# Swapping side chains on a minibinder for NAS2

The target is NAS2 from Candida.

Target sequence: MSTSNSTSESNDSGFQGLMKSLNLDPNQYKVYDKSEFPHKTFQELSQIKTNIESQLKNLFDLLKYQHNVDMDSPLVTKDGFPRSDIDVVSIRLIRTHIIRLKNDYKNLLEVLESKMEEEFARLKKEAEK

Starting binder sequence: MKSLDEEAIELVRMLIKIFGAKKVLKVMDKFFFKGLLKNEDATPEEKKLAKKLYEFLKEVKNQ

Co-folded model of the target and the binder:
């Protein structure tokens, strides 16, 4: 078998389907590949930062106000059965996307900080002349 | 043609919009302020630039 039609799309498909069912724009709820960050300008990275922050706020609000849970709320009863008062499938999709976005945000900030440090190092070097 | 001071101020202004003044100050301390206060590695020109940027950052933060 020479193809690997792979595994990552299935998680995004469920989440993207949920966003569509809520009449939310899937393009505003995307994830990012850290390998693309070094090639982008400060302005482009700033826009991505704003998008991630907006997604996180909206998804945490969705958990709290529509689903009545946070990231730590148990999804099973004391007897081990899925809670019937909440939409466990939707909540897991949202939590998984939040976890991915938090990682994307961390990677983005590392690249942004590295680029800022490069610029300050350049300014320092230019001042020495 | 912009002077180095003008170029640096424009860069810091953009960085403040992206990161906020607190973060920019912390990184500037790493490259400029920490070295300037303690030892002789920095030239007078480096010290002047760093002081201008630091004062600018504080002014913008207070605005």
């Amino acid at each position: 078998m020479s193809t690997s039609n792979s595994t990552s799309e299935s998680n995004d498909s469920g989440f993207q389907g949920l966003m569509k069912s809520l009449n939310l724009d899937p393009n505003q709820y995307k994830v990012y590949d850290k390998s693309e960050f070094p090639h982008k300008t400060f302005q482009e990275l700033s826009q991505i930062k704003t998008n991630i922050e907006s997604q996180l706020k909206n998804l945490f609000d969705l958990l709290k106000y529509q689903h009545n849970v946070d990231m730590d709320s148990p999804l099973v009863t004391k007897d081990g059965f899925p809670r019937s008062d909440i939409d466990v499938v939707s909540i897991r999709l949202i939590r998984t996307h939040i976890i991915r976005l938090k990682n994307d945000y961390k990677n983005l900030l590392e690249v942004l900080e590295s680029k800022m440090e490069e610029e300050f190092a350049r300014l320092k070097k230019e001042a020495e002349k | 043609m912009k002077s180095l001071d003008e170029e640096a101020i424009e860069l810091v202004r953009m960085l403040i919009k992206i990161f906020g003044a607190k973060k920019v100050l912390k990184v500037m301390d790493k490259f400029f302020f920490k070295g300037l206060l303690k030892n002789e590695d920095a030239t007078p020109e480096e010290k002047k630039l760093a002081k201008k940027l630091y004062e600018f950052l504080k002014e913008v933060k207070n605005q």

All structures and binding effects here come from computation, not measurement.

## Step 1: L49→F

The predicted effect of L49→F is unfavorable for binding. On binder helix 4, leucine only grazes target L123 and A127, whereas phenylalanine rests against both, and binder L36 gains contact with target K124. The added packing does not explain the loss, and the starting design remains the incumbent.

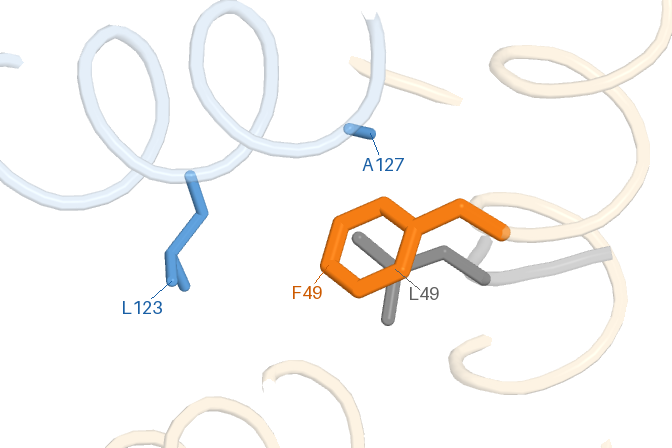
L49→F beside target L123 and A127, with the old side chain gray, the new one orange and target residues blue. In every panel, a dashed line is a polar contact in that particular model; the text goes by what most predictions agree on, which may be fewer bonds.

## Step 2: L15→F

For L15→F, the model predicts improved binding. This helix 1 position already lies against target F42, M116 and F120; the ring keeps those partners and adds E119. Binder F32 also picks up target L123, while binder L11 loses target E119. The larger aromatic side chain probably fills this hydrophobic patch better, and F15 joins the incumbent.

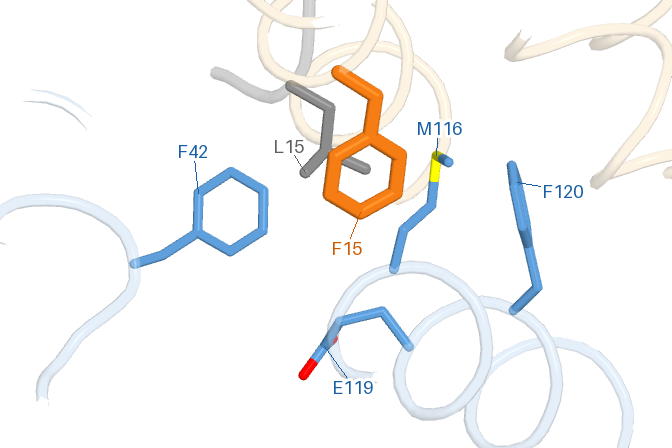
L15→F among target F42, M116, E119 and F120.

## Step 3: L49→E

L49→E is classed as reducing predicted affinity. The incumbent's leucine leans on target L123, but glutamate finds no lasting partner. Binder T43 also loses its hydrogen bond to the backbone of target A127, and binder E46 no longer rests on that alanine. A charge seems ill suited to this nonpolar contact, and L49 stays.

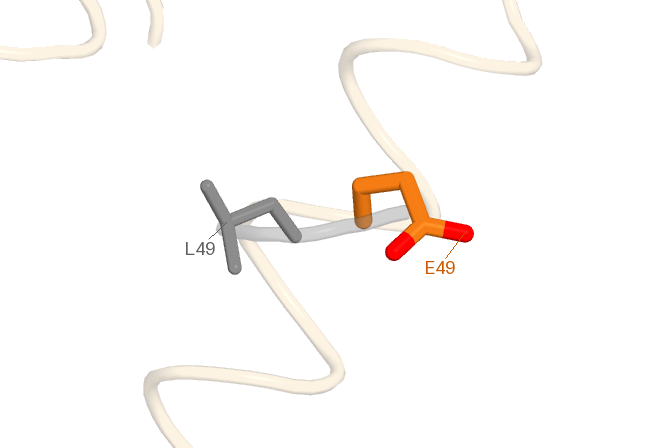
L49→E, with the old binder laid onto the new pose and no target residue near enough to draw.

## Step 4: L4→V and F32→Y

For predicted binding, L4→V with F32→Y is strongly detrimental. In the incumbent, L4 on helix 1 meets target E126 and A127, and F32 on helix 2 meets target F120, L123 and K124. The variant cannot be placed reliably, so its contacts are unknown. Valine's shorter reach or tyrosine's added hydroxyl could be responsible; neither swap is kept.

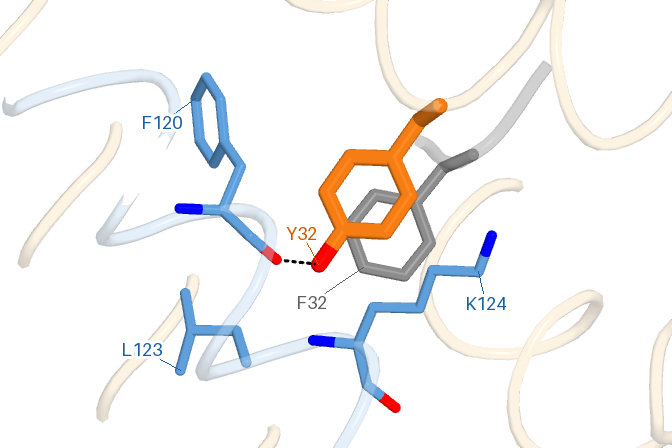
F32→Y beside target F120, L123 and K124.

## Step 5: L4→Y

The L4→Y swap severely compromises predicted affinity. Tyrosine retains leucine's partners, target E126 and A127, and adds packing and a backbone hydrogen bond with target L123. However, binder T43 loses its hydrogen bond to target A127, and binder E46 parts from target E128. The bulky ring may unsettle the fit at this end of the target, and L4 stays.

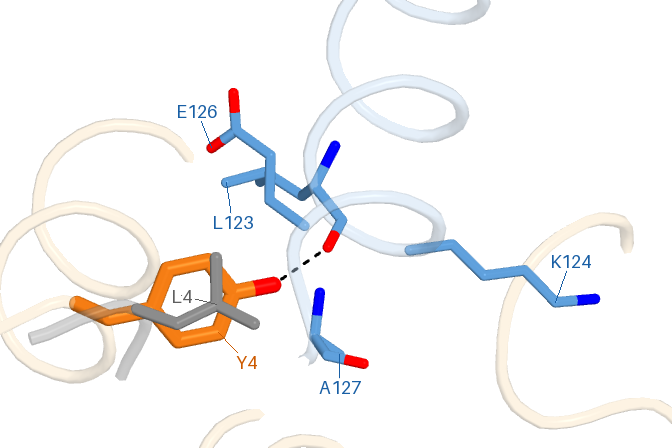
L4→Y near target L123, K124, E126 and A127.

## Step 6: L11→K and I18→V

Against the incumbent, the computed outcome for L11→K with I18→V is a gain. On helix 1, position 11 trades target L123 for E119, an acidic neighbor that may suit lysine, although no salt bridge appears. The smaller valine keeps target F42 and K49 but gives up S46, and binder F19 now reaches target F42. Neither swap can be credited alone, and both carry forward.

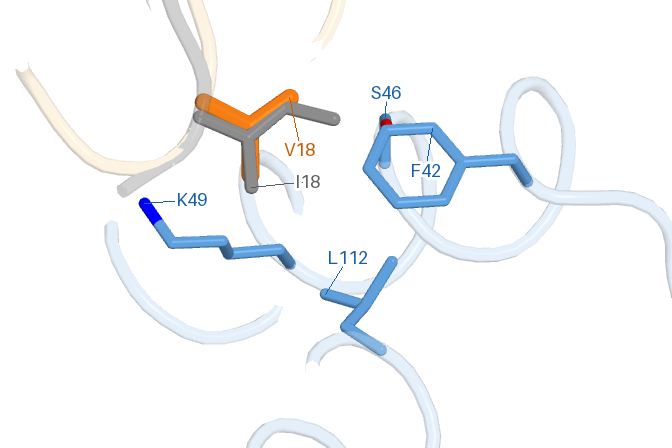
I18→V beside target F42, S46, K49 and L112.

## Step 7: M14→E, F15→L and E46→K

The modelled effect of M14→E, F15→L and E46→K is highly unfavorable for binding. Beforehand, binder M14 and F15 share target F42, and binder E46 forms a salt bridge with target K124. No dependable pose emerges afterward. Reverting F15 undoes an earlier gain, but a charge beside target F42 or the reversed charge at binder position 46 could also hurt. The incumbent stands.

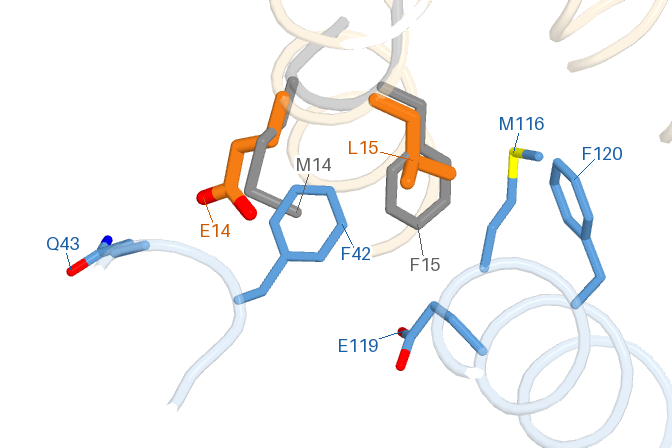
F15→L and M14→E with target F42, Q43, M116, E119 and F120.

## Step 8: A8→F, K23→Y and F32→I

For A8→F, K23→Y and F32→I, the model predicts greatly impaired binding. The incumbent tucks A8 against target L123, pairs K23 with target E113, and sets F32 against target F120 and K124. The variant's placement is uncertain, so crowding, a lost charge pair and lost aromatic packing are only possible causes. All three swaps are dropped.

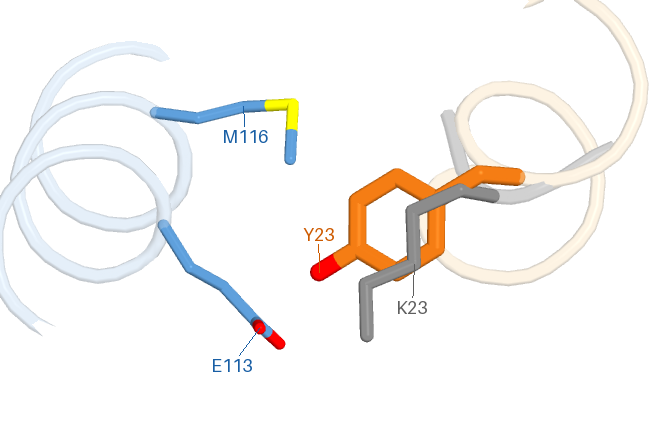
K23→Y near target E113 and M116, with the variant laid onto the earlier design's pose.

## Step 9: E7→G and F32→M

The E7→G, F32→M variant is classed as sharply reducing predicted affinity. Glycine removes the salt bridge to target R122 and may loosen binder helix 1. Methionine only brushes target F120, L123 and K124, where the ring had rested on F120 and K124. Binder E46 also loses its salt bridge to target K124. Either swap could account for the decline, and neither is kept.

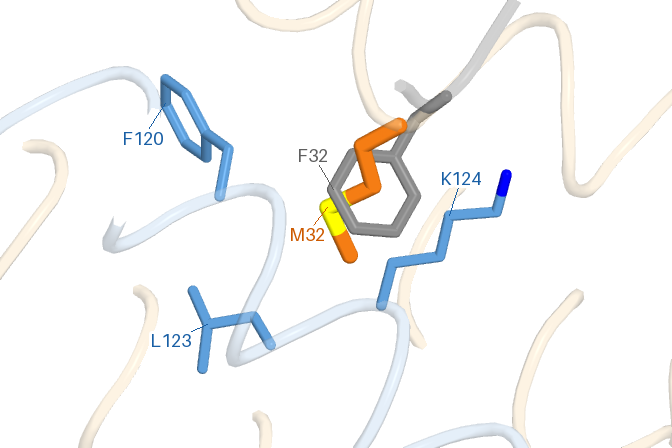
F32→M beside target F120, L123 and K124.

## Step 10: F15→M, V18→Y and K23→H

For modelled binding, combining F15→M, V18→Y and K23→H is very detrimental. The swaps remove the ring facing target M116 and F120, add bulk near target F42 and K49, and replace the lysine paired with target E113 with a mostly uncharged histidine. Without a trustworthy pose, the new contacts cannot be read. The incumbent is unchanged.

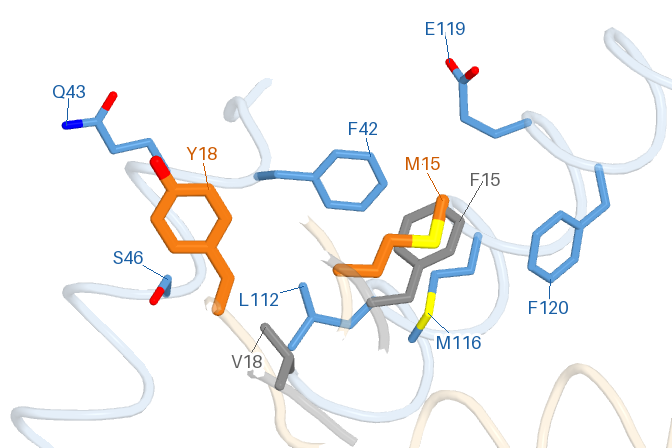
F15→M and V18→Y amid target residues including F42, S46, M116 and F120.

## Step 11: F15→V, K30→R and L49→F

Together, F15→V, K30→R and L49→F badly compromise computed affinity. The model settles on no convincing arrangement. Arginine preserves the charge that pairs binder K30 with target E117, so suspicion falls more on the small valine at the target's F42–M116–F120 patch and on L49→F, already unfavorable alone. None carries forward.

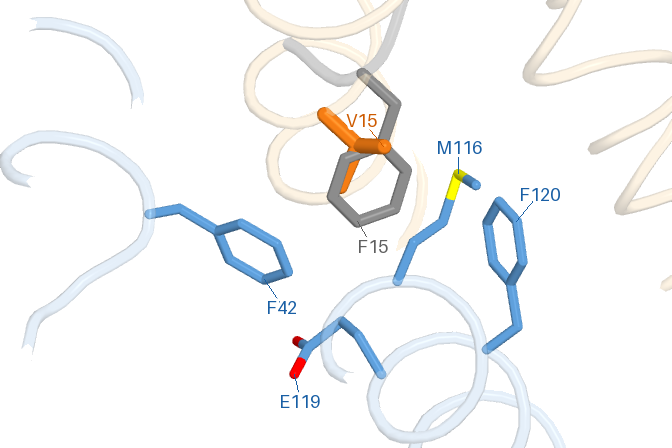
F15→V among target F42, M116, E119 and F120.

## Step 12: M14→L, F19→L and F33→G

Relative to the incumbent, the predicted outcome for M14→L, F19→L and F33→G is a gain. On helix 1, L14 keeps target F42, while L19 keeps target F42, L112 and M116 but releases E113. Binder V18 regains target S46, and binder F31 loses a backbone hydrogen bond to target K124. Binder loop position 33 has no persistent target contact either way. Leucines may fit more comfortably, but the contacts offer no clear explanation. All three swaps enter the incumbent.

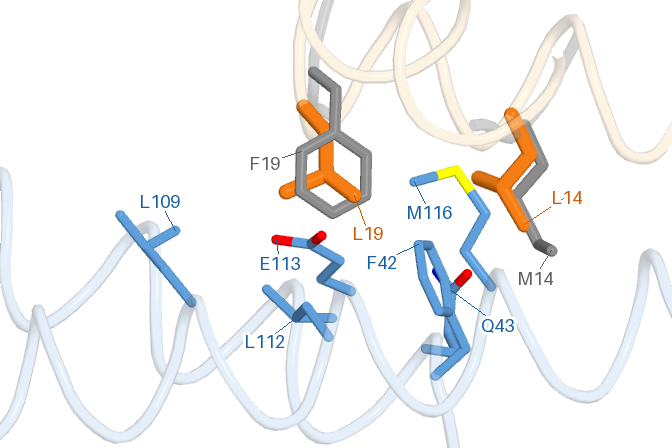
F19→L and M14→L with target residues including F42, L112, E113 and M116.

## Step 13: K11→R, V18→H and M28→L

The computed effect of K11→R, V18→H and M28→L is unfavorable for binding. Arginine adds a salt bridge to target E119, and leucine on helix 2 retains target F120. Histidine still touches target F42, S46 and K49, but loses valine's contact with L112 and backbone hydrogen bond to K49. Those losses may outweigh the new charge pair, though no swap is isolated. The incumbent holds.

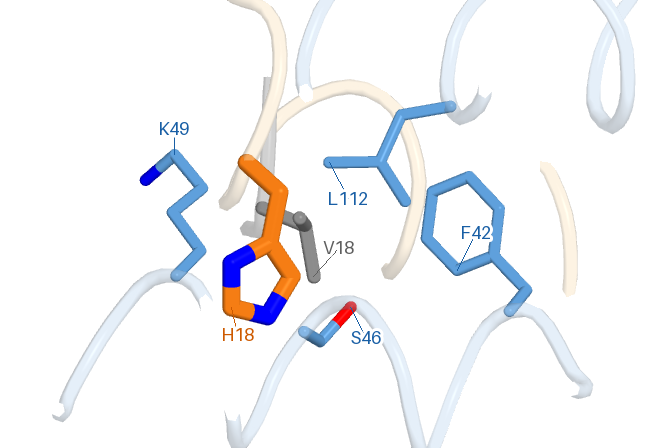
V18→H beside target F42, S46, K49 and L112.

## Step 14: L14→F, V27→Y and E46→Y

For L14→F, V27→Y and E46→Y, the model predicts essentially unaltered binding. Binder F14 adds target Q43, and Y27 on helix 2 adds a hydrogen bond to target E113. Binder Y46 reaches target K124 and removes a negative charge beside target E128. These apparent advantages bring no net benefit, so the incumbent remains.

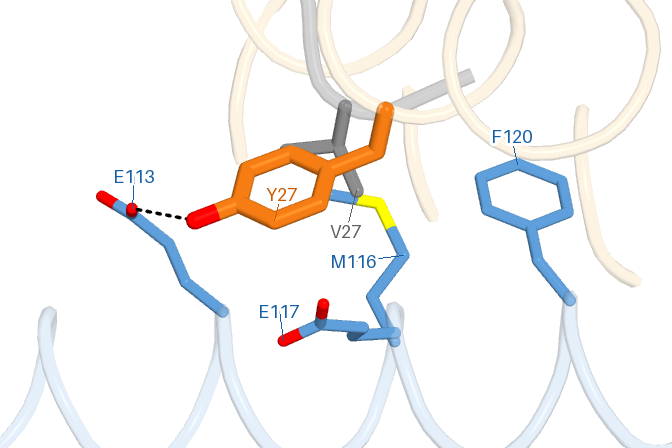
V27→Y among target E113, M116, E117 and F120.

## Step 15: E46→Q

E46→Q is classed as about neutral for predicted affinity. On helix 4, glutamine keeps target A127, gives up contact with E128 and hydrogen-bonds to the backbone of K124. Together with the previous step, this suggests that relieving repulsion from target E128 offers little net gain. Binder E46 stays.

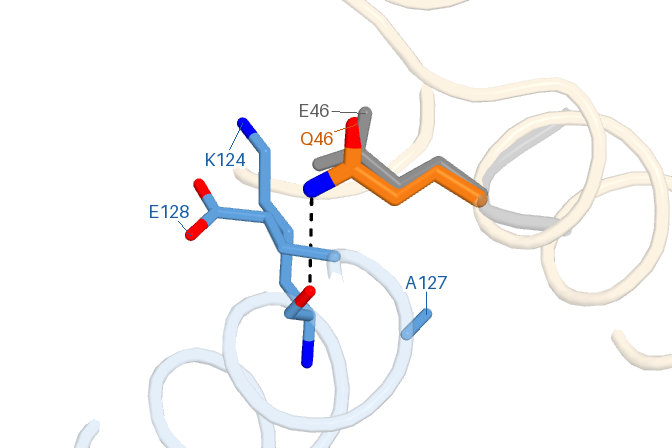
E46→Q near target K124, A127 and E128.

## Step 16: K23→Y and K30→H

For predicted binding, K23→Y with K30→H is strongly detrimental. These helix 2 lysines form salt bridges with target E113 and E117, respectively. Tyrosine still touches E113 and hydrogen-bonds to it, but histidine has no stable target partner. Losing charge complementarity is the likely cause, though each lysine's share is unknown. Both lysines stay.

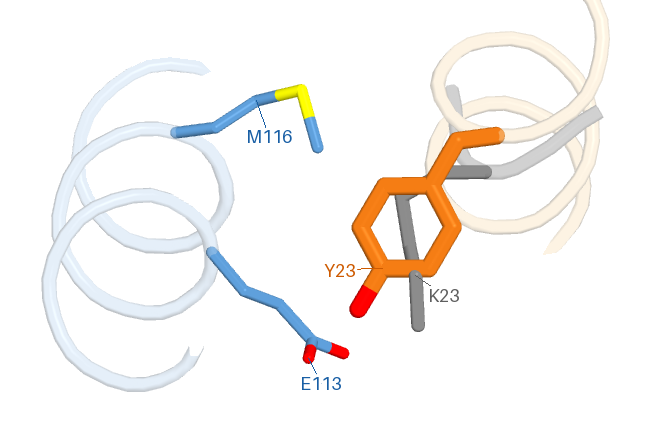
K23→Y beside target E113 and M116.

## The final design

The best design combines L15→F, L11→K, I18→V, M14→L, F19→L and F33→G, and is predicted to bind far better than the start, with a confidently modelled interface.

Final binder sequence: MKSLDEEAIEKVRLFIKVLGAKKVLKVMDKFFGKGLLKNEDATPEEKKLAKKLYEFLKEVKNQ

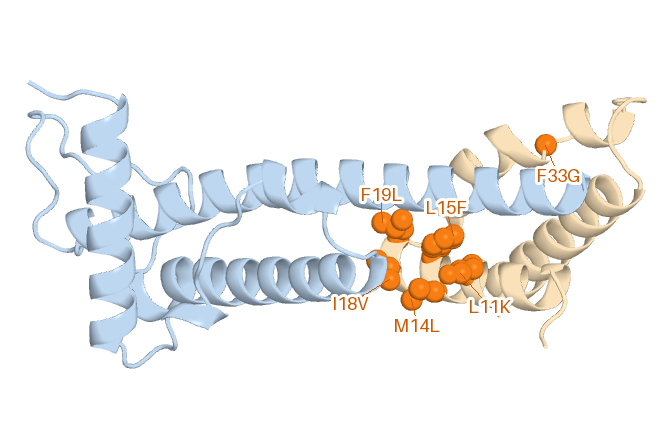
The final complex, with the target pale blue, the binder pale orange and side chains that differ from the start as orange spheres.

## What NAS2 wants from a binder

The predictions favor a hydrophobic center over target F42, L112, M116 and F120. Phenylalanine at binder position 15 has the clearest support, since it helps on its own. Around it, the best design uses aliphatic L14, V18 and L19, while binder V27, M28, F31 and F32 cover target F120. Every variant replacing F15 or F32 fares far worse, though always alongside other swaps.

Around this center, the predictions favor keeping complementary charges: binder K23 with target E113, binder K30 with target E117, and binder E7 with target R122. That evidence also comes from combined swaps. Binder position 46 is more forgiving, accepting glutamate or glutamine.

Near target L123 and A127, the predictions favor leucine at binder positions 4 and 49. They argue against tyrosine at 4 and against phenylalanine or glutamate at 49, even where a larger ring makes extra contact.